User: The target is a DUF4347 domain-containing protein from Methanosarcina mazei, or possibly one domain of it, and the binder is a 69-residue minibinder.

Target sequence: MFIPDITSNLDFQTGAASDSYFINNGIDSLDDTTDVNIVLIHTHGGVSGSSCRLQFKDGSLLTASDVSNWLDQRDGGFFFAGACSSAKYTDLGYAFIYKGFDSYFGYRGTVNTMRNARFYAAFFEHASLADVEVCDAADYAEDQVFLDFGYADDVGDNTFFGDYVYKRQS

Starting binder: MELKIPLIPKAKKILIALSPYDSKGKEFFVFVLLKRKGDKFKILKKYVDNPNIEIELDSEKKIHYIIEK

Where does the binder sit?

Model: Its second strand pairs with the target strand running from I38 to H44. Nearby are target helices carrying Y21, F22, Y120 and F124, and loops carrying K57 and R168. All structures and effects on binding here are model predictions, untested by experiment.

User: What does K10G/S19Q do to the binder?

Model: Loop residue K10 rests against target Q169 and S170, while S19, on the second strand, grazes target H42. Predicted affinity rises sharply, making this the best design so far. The binder shifts, and Q19 hydrogen-bonds to the backbones of target H42 and K57 and contacts T43 and F56. G10 touches little, so glutamine's reach is the likelier cause, though neither mutation is isolated.

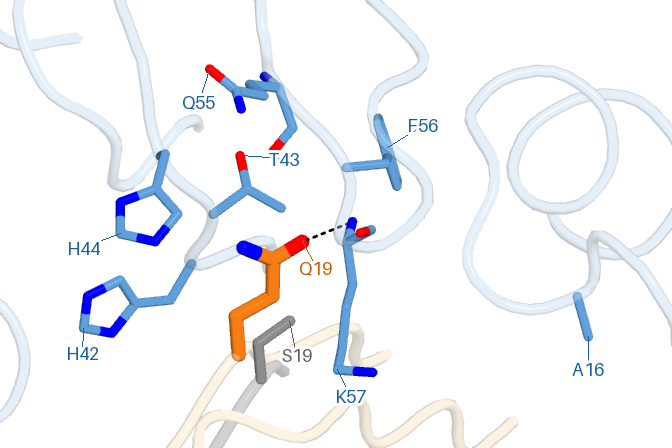
S19Q near target H42, T43, F56 and K57, with the old side chain gray, the new one orange and target residues blue. Dashes in these pictures mark polar contacts in a single prediction; a bond that most other predictions lack is treated as absent in the text.

User: Building on that, what about L15Y/A17K?

Model: Both sit on the pairing strand, L15 against target F22, G26, I27 and V39, and A17 against F22. Computed binding goes far down. Y15 loses target I27 and V39, K17 reaches I41, T43 and F56, and the binder moves, breaking Q19's bond to target K57. This largely nonpolar patch may suit neither a bulky ring nor a charge.

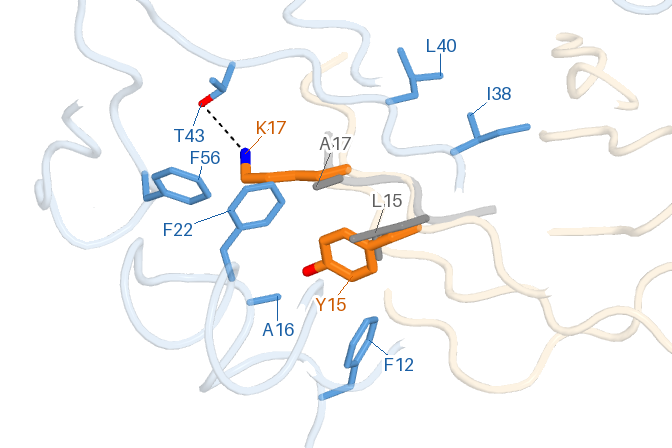
L15Y/A17K near target F22, T43 and F56.

User: And L3V alone?

Model: L3, on the first strand, leans on target Y120. The mutation is expected to hurt. V3 makes no lasting contact, probably because valine is too short to reach the ring.

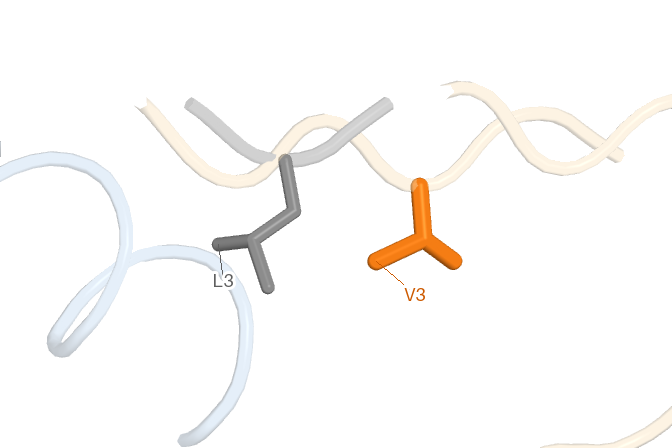
L3V, with the old binder overlaid on the new pose and no target residue near enough to draw.

User: How does L7V/L15W/E54M fare?

Model: Loop residue L7 brushes target I38 and F124, L15 occupies the F22 patch, and E54 has no partner. Predicted affinity falls steeply. V7 and M54 change little locally, whereas W15 gains target F12 but loses I27, again suggesting that a ring fits poorly here.

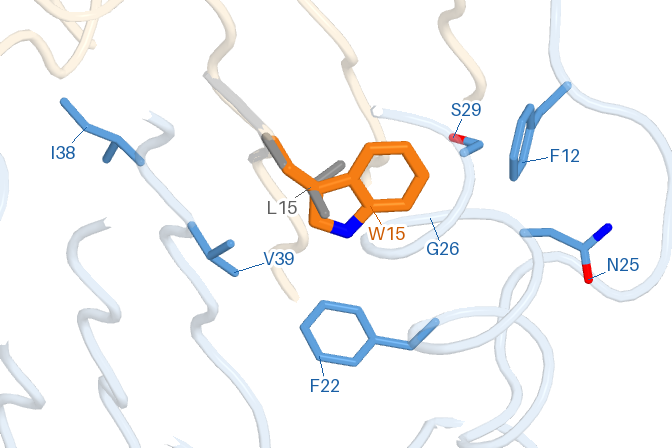
L15W near target F12, F22, G26 and V39.

User: What about I8A/Q19D/V48T?

Model: Loop residue I8 nestles against target I38, F78, Y166 and R168, Q19 bonds to the K57 backbone, and V48 lies clear of the target. The set is computed to be unfavorable. A8 and T48 hold nothing, and D19 keeps its strand pairing but loses target F56 and K57. Either shortened side chain, at 8 or 19, could be responsible.

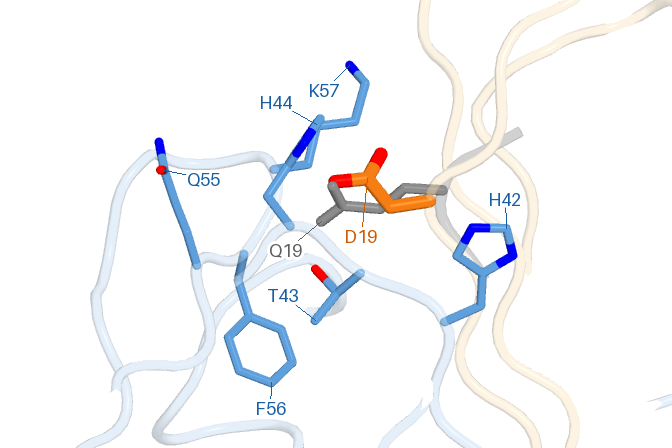
Q19D near target H42, T43, F56 and K57.

User: And E27R/F28Y?

Model: On the third strand, E27 lies against and hydrogen-bonds to target H44, while F28 skims target K57. Predicted affinity decreases. R27 keeps the hydrogen bond without the close packing, and Y28 loses touch. A positive charge near target K57 may also be unwelcome.

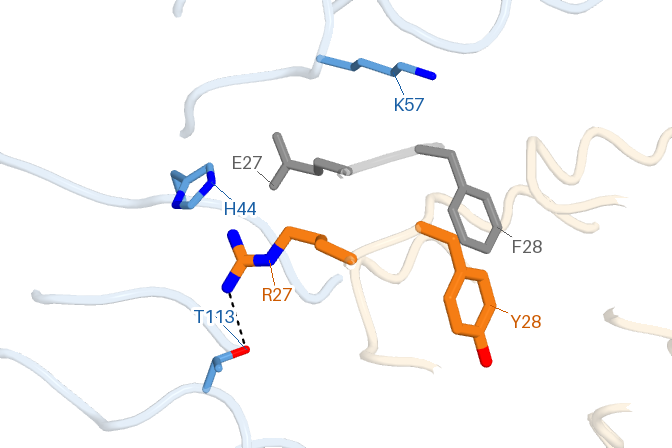
E27R/F28Y near target H44 and K57.

User: What happens with I8L/A17I?

Model: I8 contacts target I38, F78, Y166 and R168, and A17 meets target F22. Computed binding is essentially unchanged, so neither mutation is kept. L8 retains target I38 and turns toward F124 and S128, while I17 adds I41. Both positions seem to tolerate these aliphatic side chains.

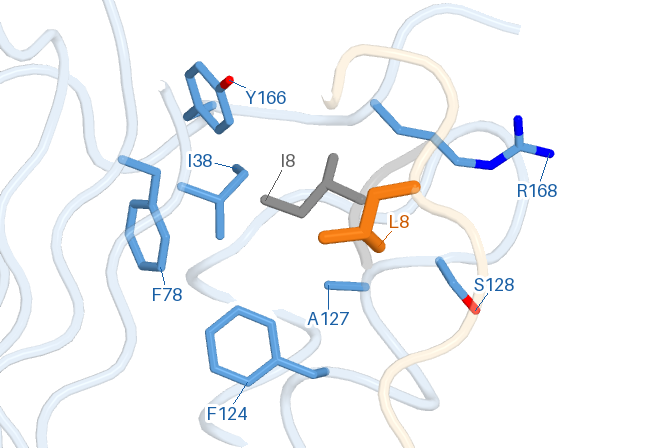
I8L near target I38, F78, F124 and S128.

User: How about L15A/F29N/D49N?

Model: L15 fills the target's F22 patch, F29 covers target A16, A17, F56 and K57, and D49 forms a salt bridge with K57. This is expected to hurt badly. A15 keeps only its backbone bonds, N29 touches only target K57, the bridge disappears and the binder repositions. Lost nonpolar burial and lost charge pairing may both contribute.

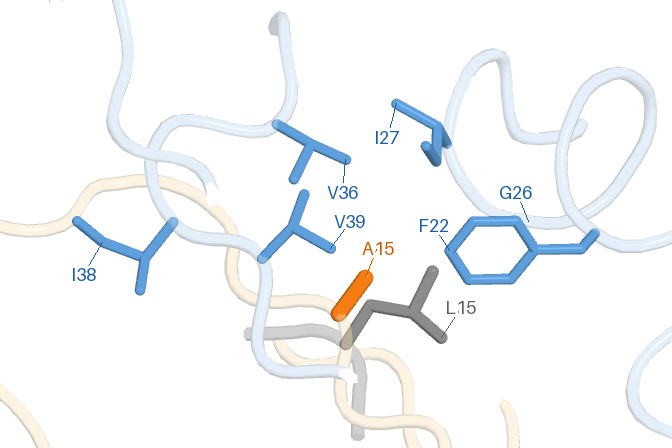
L15A near target F22, G26, I27 and V39.

User: And F31M/E54K?

Model: F31, on the third strand, sits against target Y21 and G26, and E54 is away from the interface. Predicted affinity holds about level, and the pair is set aside. M31 meets target F12, Y21 and F22, so a flexible nonpolar chain apparently can replace the ring. K54 finds no partner.

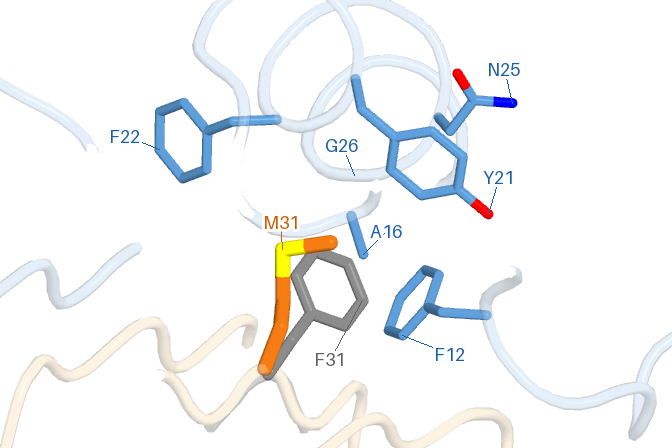
F31M near target F12, Y21 and F22.

User: What does P6H do?

Model: P6, on the first strand, touches target L40 and F124. Computed binding goes up substantially, and this becomes the best design so far. H6 lies against target F124 and E125, while binder I5 gains target L40 and Y120, and binder I8 gains A127. Histidine may suit this aromatic and acidic spot, and removing proline may let the strand settle.

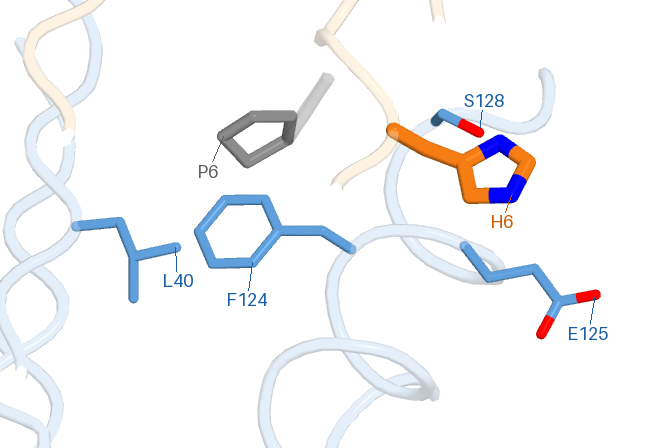
P6H near target L40, F124 and E125.

User: With H6 in place, what about Q19I/E27L?

Model: Q19 hydrogen-bonds to the target's K57 backbone, and E27 to target H44. The pair is computed to be strongly unfavorable. I19 touches target T43, F56 and K57, and L27 touches K57, but neither side chain can hydrogen-bond. This end of the site appears to prefer polar partners.

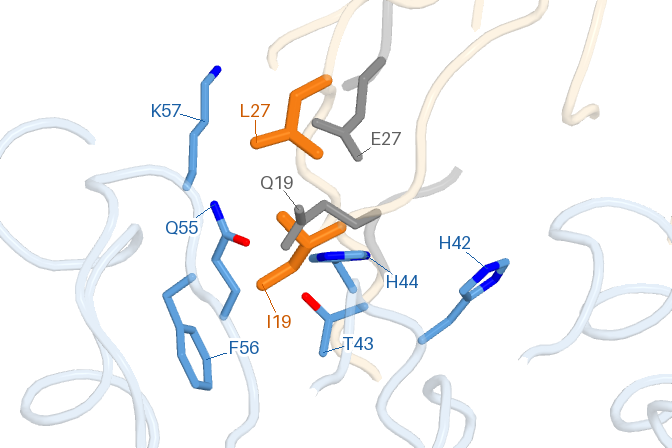
Q19I/E27L near target T43, H44, F56 and K57.

User: And I8T/P9N/G10P?

Model: In this loop, I8 contacts target I38, F124, A127, S128 and R168, P9 meets S128 and R168, and G10 makes a backbone bond with Q169. Predicted affinity falls a long way. T8 keeps only target S128, N9 disengages, and P10 touches Q169 without the bond. The loop probably loses both nonpolar grip and its preferred shape.

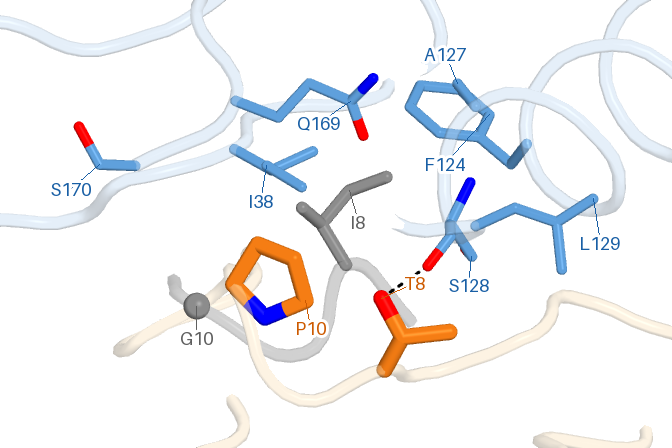
I8T and G10P near target I38, F124, S128 and Q169.

User: How does L3W/F28Q/K35Y fare?

Model: L3 now only grazes target A117, Y120 and A121, F28 brushes target K57, and K35 forms a salt bridge with target D32. Computed binding goes down heavily. W3 makes fuller contact with target H42, A117 and Y120, Q28 stays marginal, and Y35 loses the bridge. That loss may outweigh the added packing, but the effects are not separated.

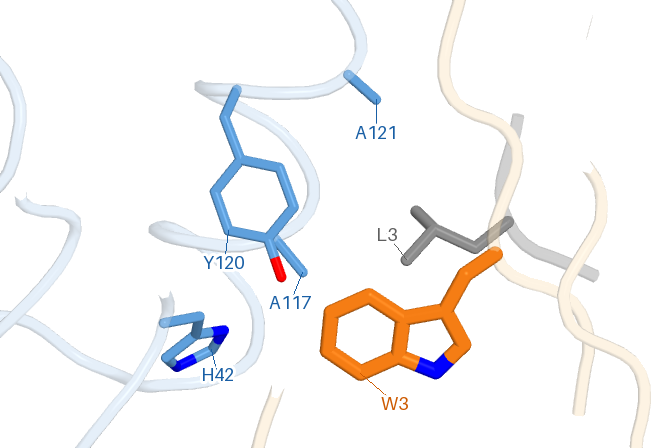
L3W near target H42, A117 and Y120.

User: What about K12I/E27S?

Model: Loop residue K12 lies along target T34 and N37, and E27 bonds to target H44. Predicted affinity decreases markedly. I12 preserves the lysine's contacts, while S27 loses H44 and only skims target K57. Losing glutamate's reach is the more visible explanation.

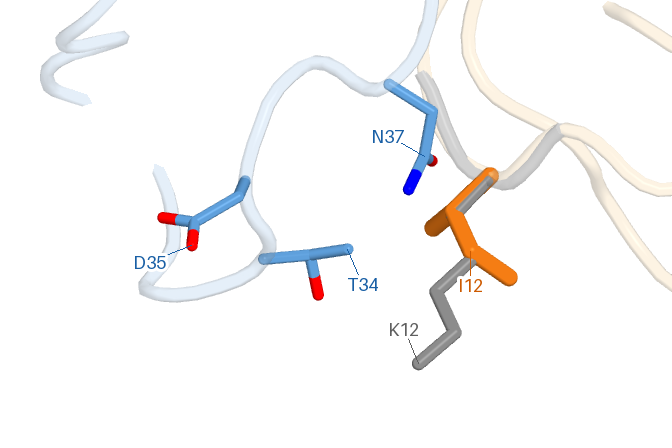
K12I near target T34, D35 and N37.

User: And L7Y/A11E?

Model: Both loop residues make only glancing contact, L7 with target S128 and A11 with target N37 and I38. These mutations are expected to hurt considerably. Y7 stays peripheral, and E11 presses on N37 and I38 and hydrogen-bonds to target Y166. However, binder G10 loses its bond to target Q169, so the larger residues may disturb the loop.

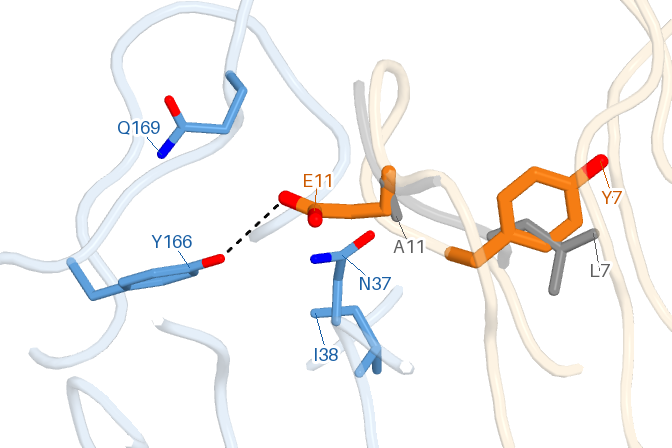
L7Y/A11E near target N37, I38, Y166 and Q169.

User: What happens with K12E/L15F?

Model: K12 contacts target T34 and N37, and L15 contacts target F22, G26, I27 and V39. Predicted affinity falls. E12 loses N37 and brings negative charge toward an aspartate-rich target loop, while F15 loses V39. Each aromatic at position 15 thus seems to cover the patch less completely than leucine.

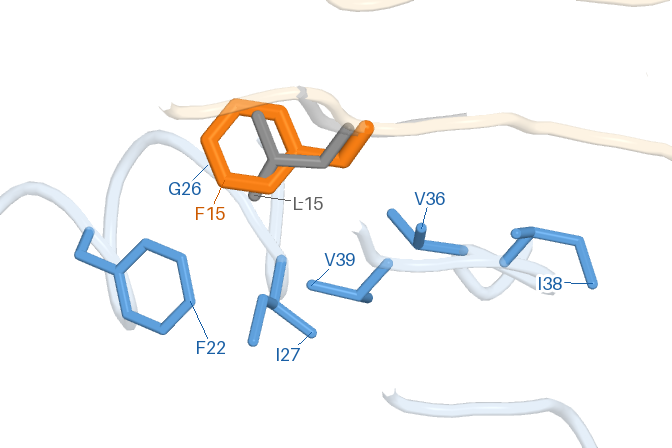
L15F near target F22, G26, I27 and V39.

User: And L44I?

Model: L44, on the fourth strand, has no persistent partner on the target. The mutation is computed to be neutral and is not kept. I44 has no partner either, as fits a conservative swap outside the interface.

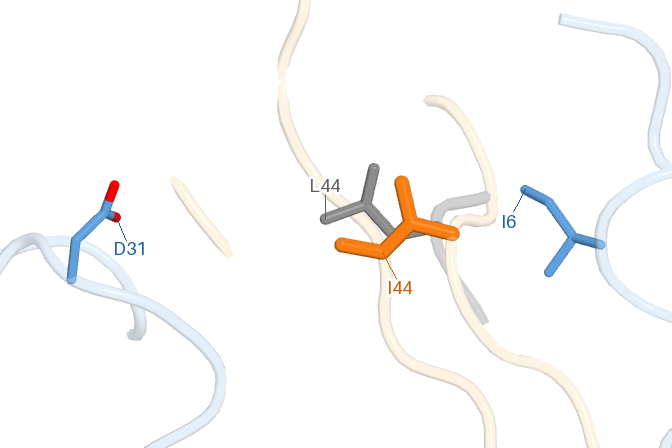
L44I with target I6 and D31.

User: How about I8A/L18Y/F31L?

Model: I8 lies among target I38, F124 and their neighbors, L18 on the pairing strand meets target L40, H42 and Y120, and F31 meets target Y21 and G26. Computed binding goes sharply down. The binder shifts, A8 lets go, Y18 keeps only H42, and L31 touches target F12 and Y21. Lost nonpolar packing at 8 and 18 is a plausible cause.

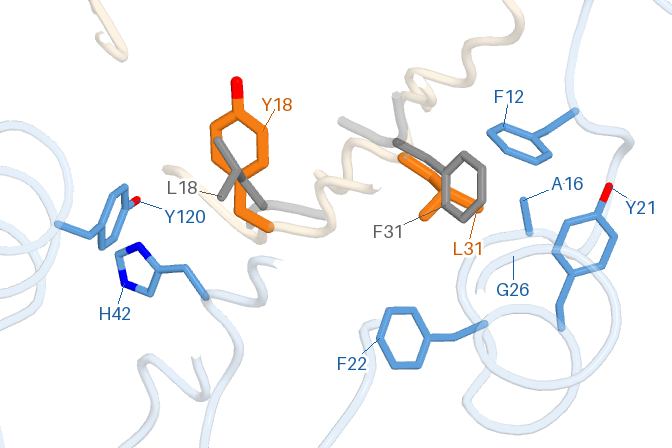
L18Y and F31L near target F12, Y21, H42 and Y120.

User: What does P20L/L34F/V48T do?

Model: P20, on the pairing strand, brushes target H42, while L34 and V48 stay clear of the target. Predicted affinity increases, giving a new best design so far. L20 grazes target H42 and Y120, T48 grazes target Q13, and F34 stays unengaged. Elsewhere, binder I5 gains target A121 and binder E27 gains K57, but the loop at 8 to 10 loses contacts. These mixed changes do not clearly explain the gain.

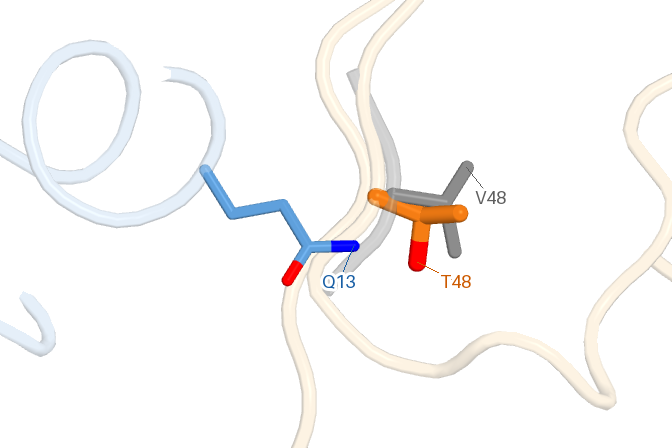
V48T near target Q13.

User: Which design is best overall?

Model: That one, carrying P6H/K10G/S19Q/P20L/L34F/V48T. Its predicted affinity is far above that of the starting binder, and its interface is modelled with confidence.

Final binder: MELKIHLIPGAKKILIALQLYDSKGKEFFVFVLFKRKGDKFKILKKYTDNPNIEIELDSEKKIHYIIEK

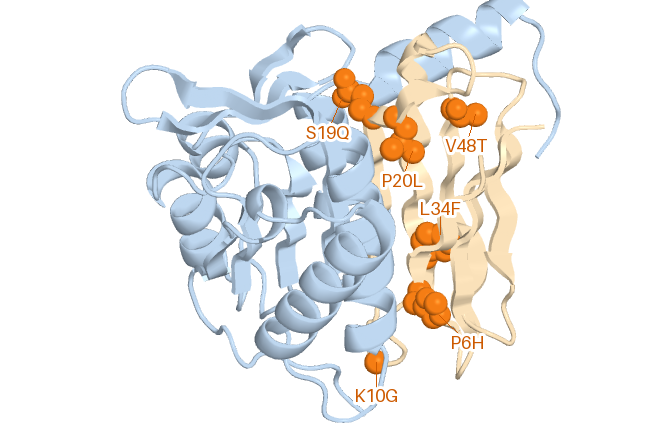
The final complex, with the target pale blue, the binder pale orange and side chains that differ from the start as orange spheres.

User: So what does this target want from a binder?

Model: The predictions favor a strand, binder positions 13 to 19, paired with target N37 to H42 and flanked by well-fitted nonpolar side chains. They favor L15 on the target's F22 patch, L18 against L40 and Y120, alanine or isoleucine at 17, and isoleucine or leucine at 8. Binder F29 and either F31 or M31 cover the target helix around A16 and Y21, while binder I5 and H6 meet the helix from Y120 to E125.

Near target H44 and K57, they favor polar partners: Q19 for the K57 backbone, E27 for H44 and D49 for the salt bridge.

They disfavor aromatics or alanine at 15, small residues at 8, valine at 3, giving up the hydrogen bonds at 19 and 27, and crowding the loop from 7 to 11. Most of these lessons are inferred from combined mutations, with only the preferences for histidine over proline at 6 and leucine over valine at 3 shown in isolation.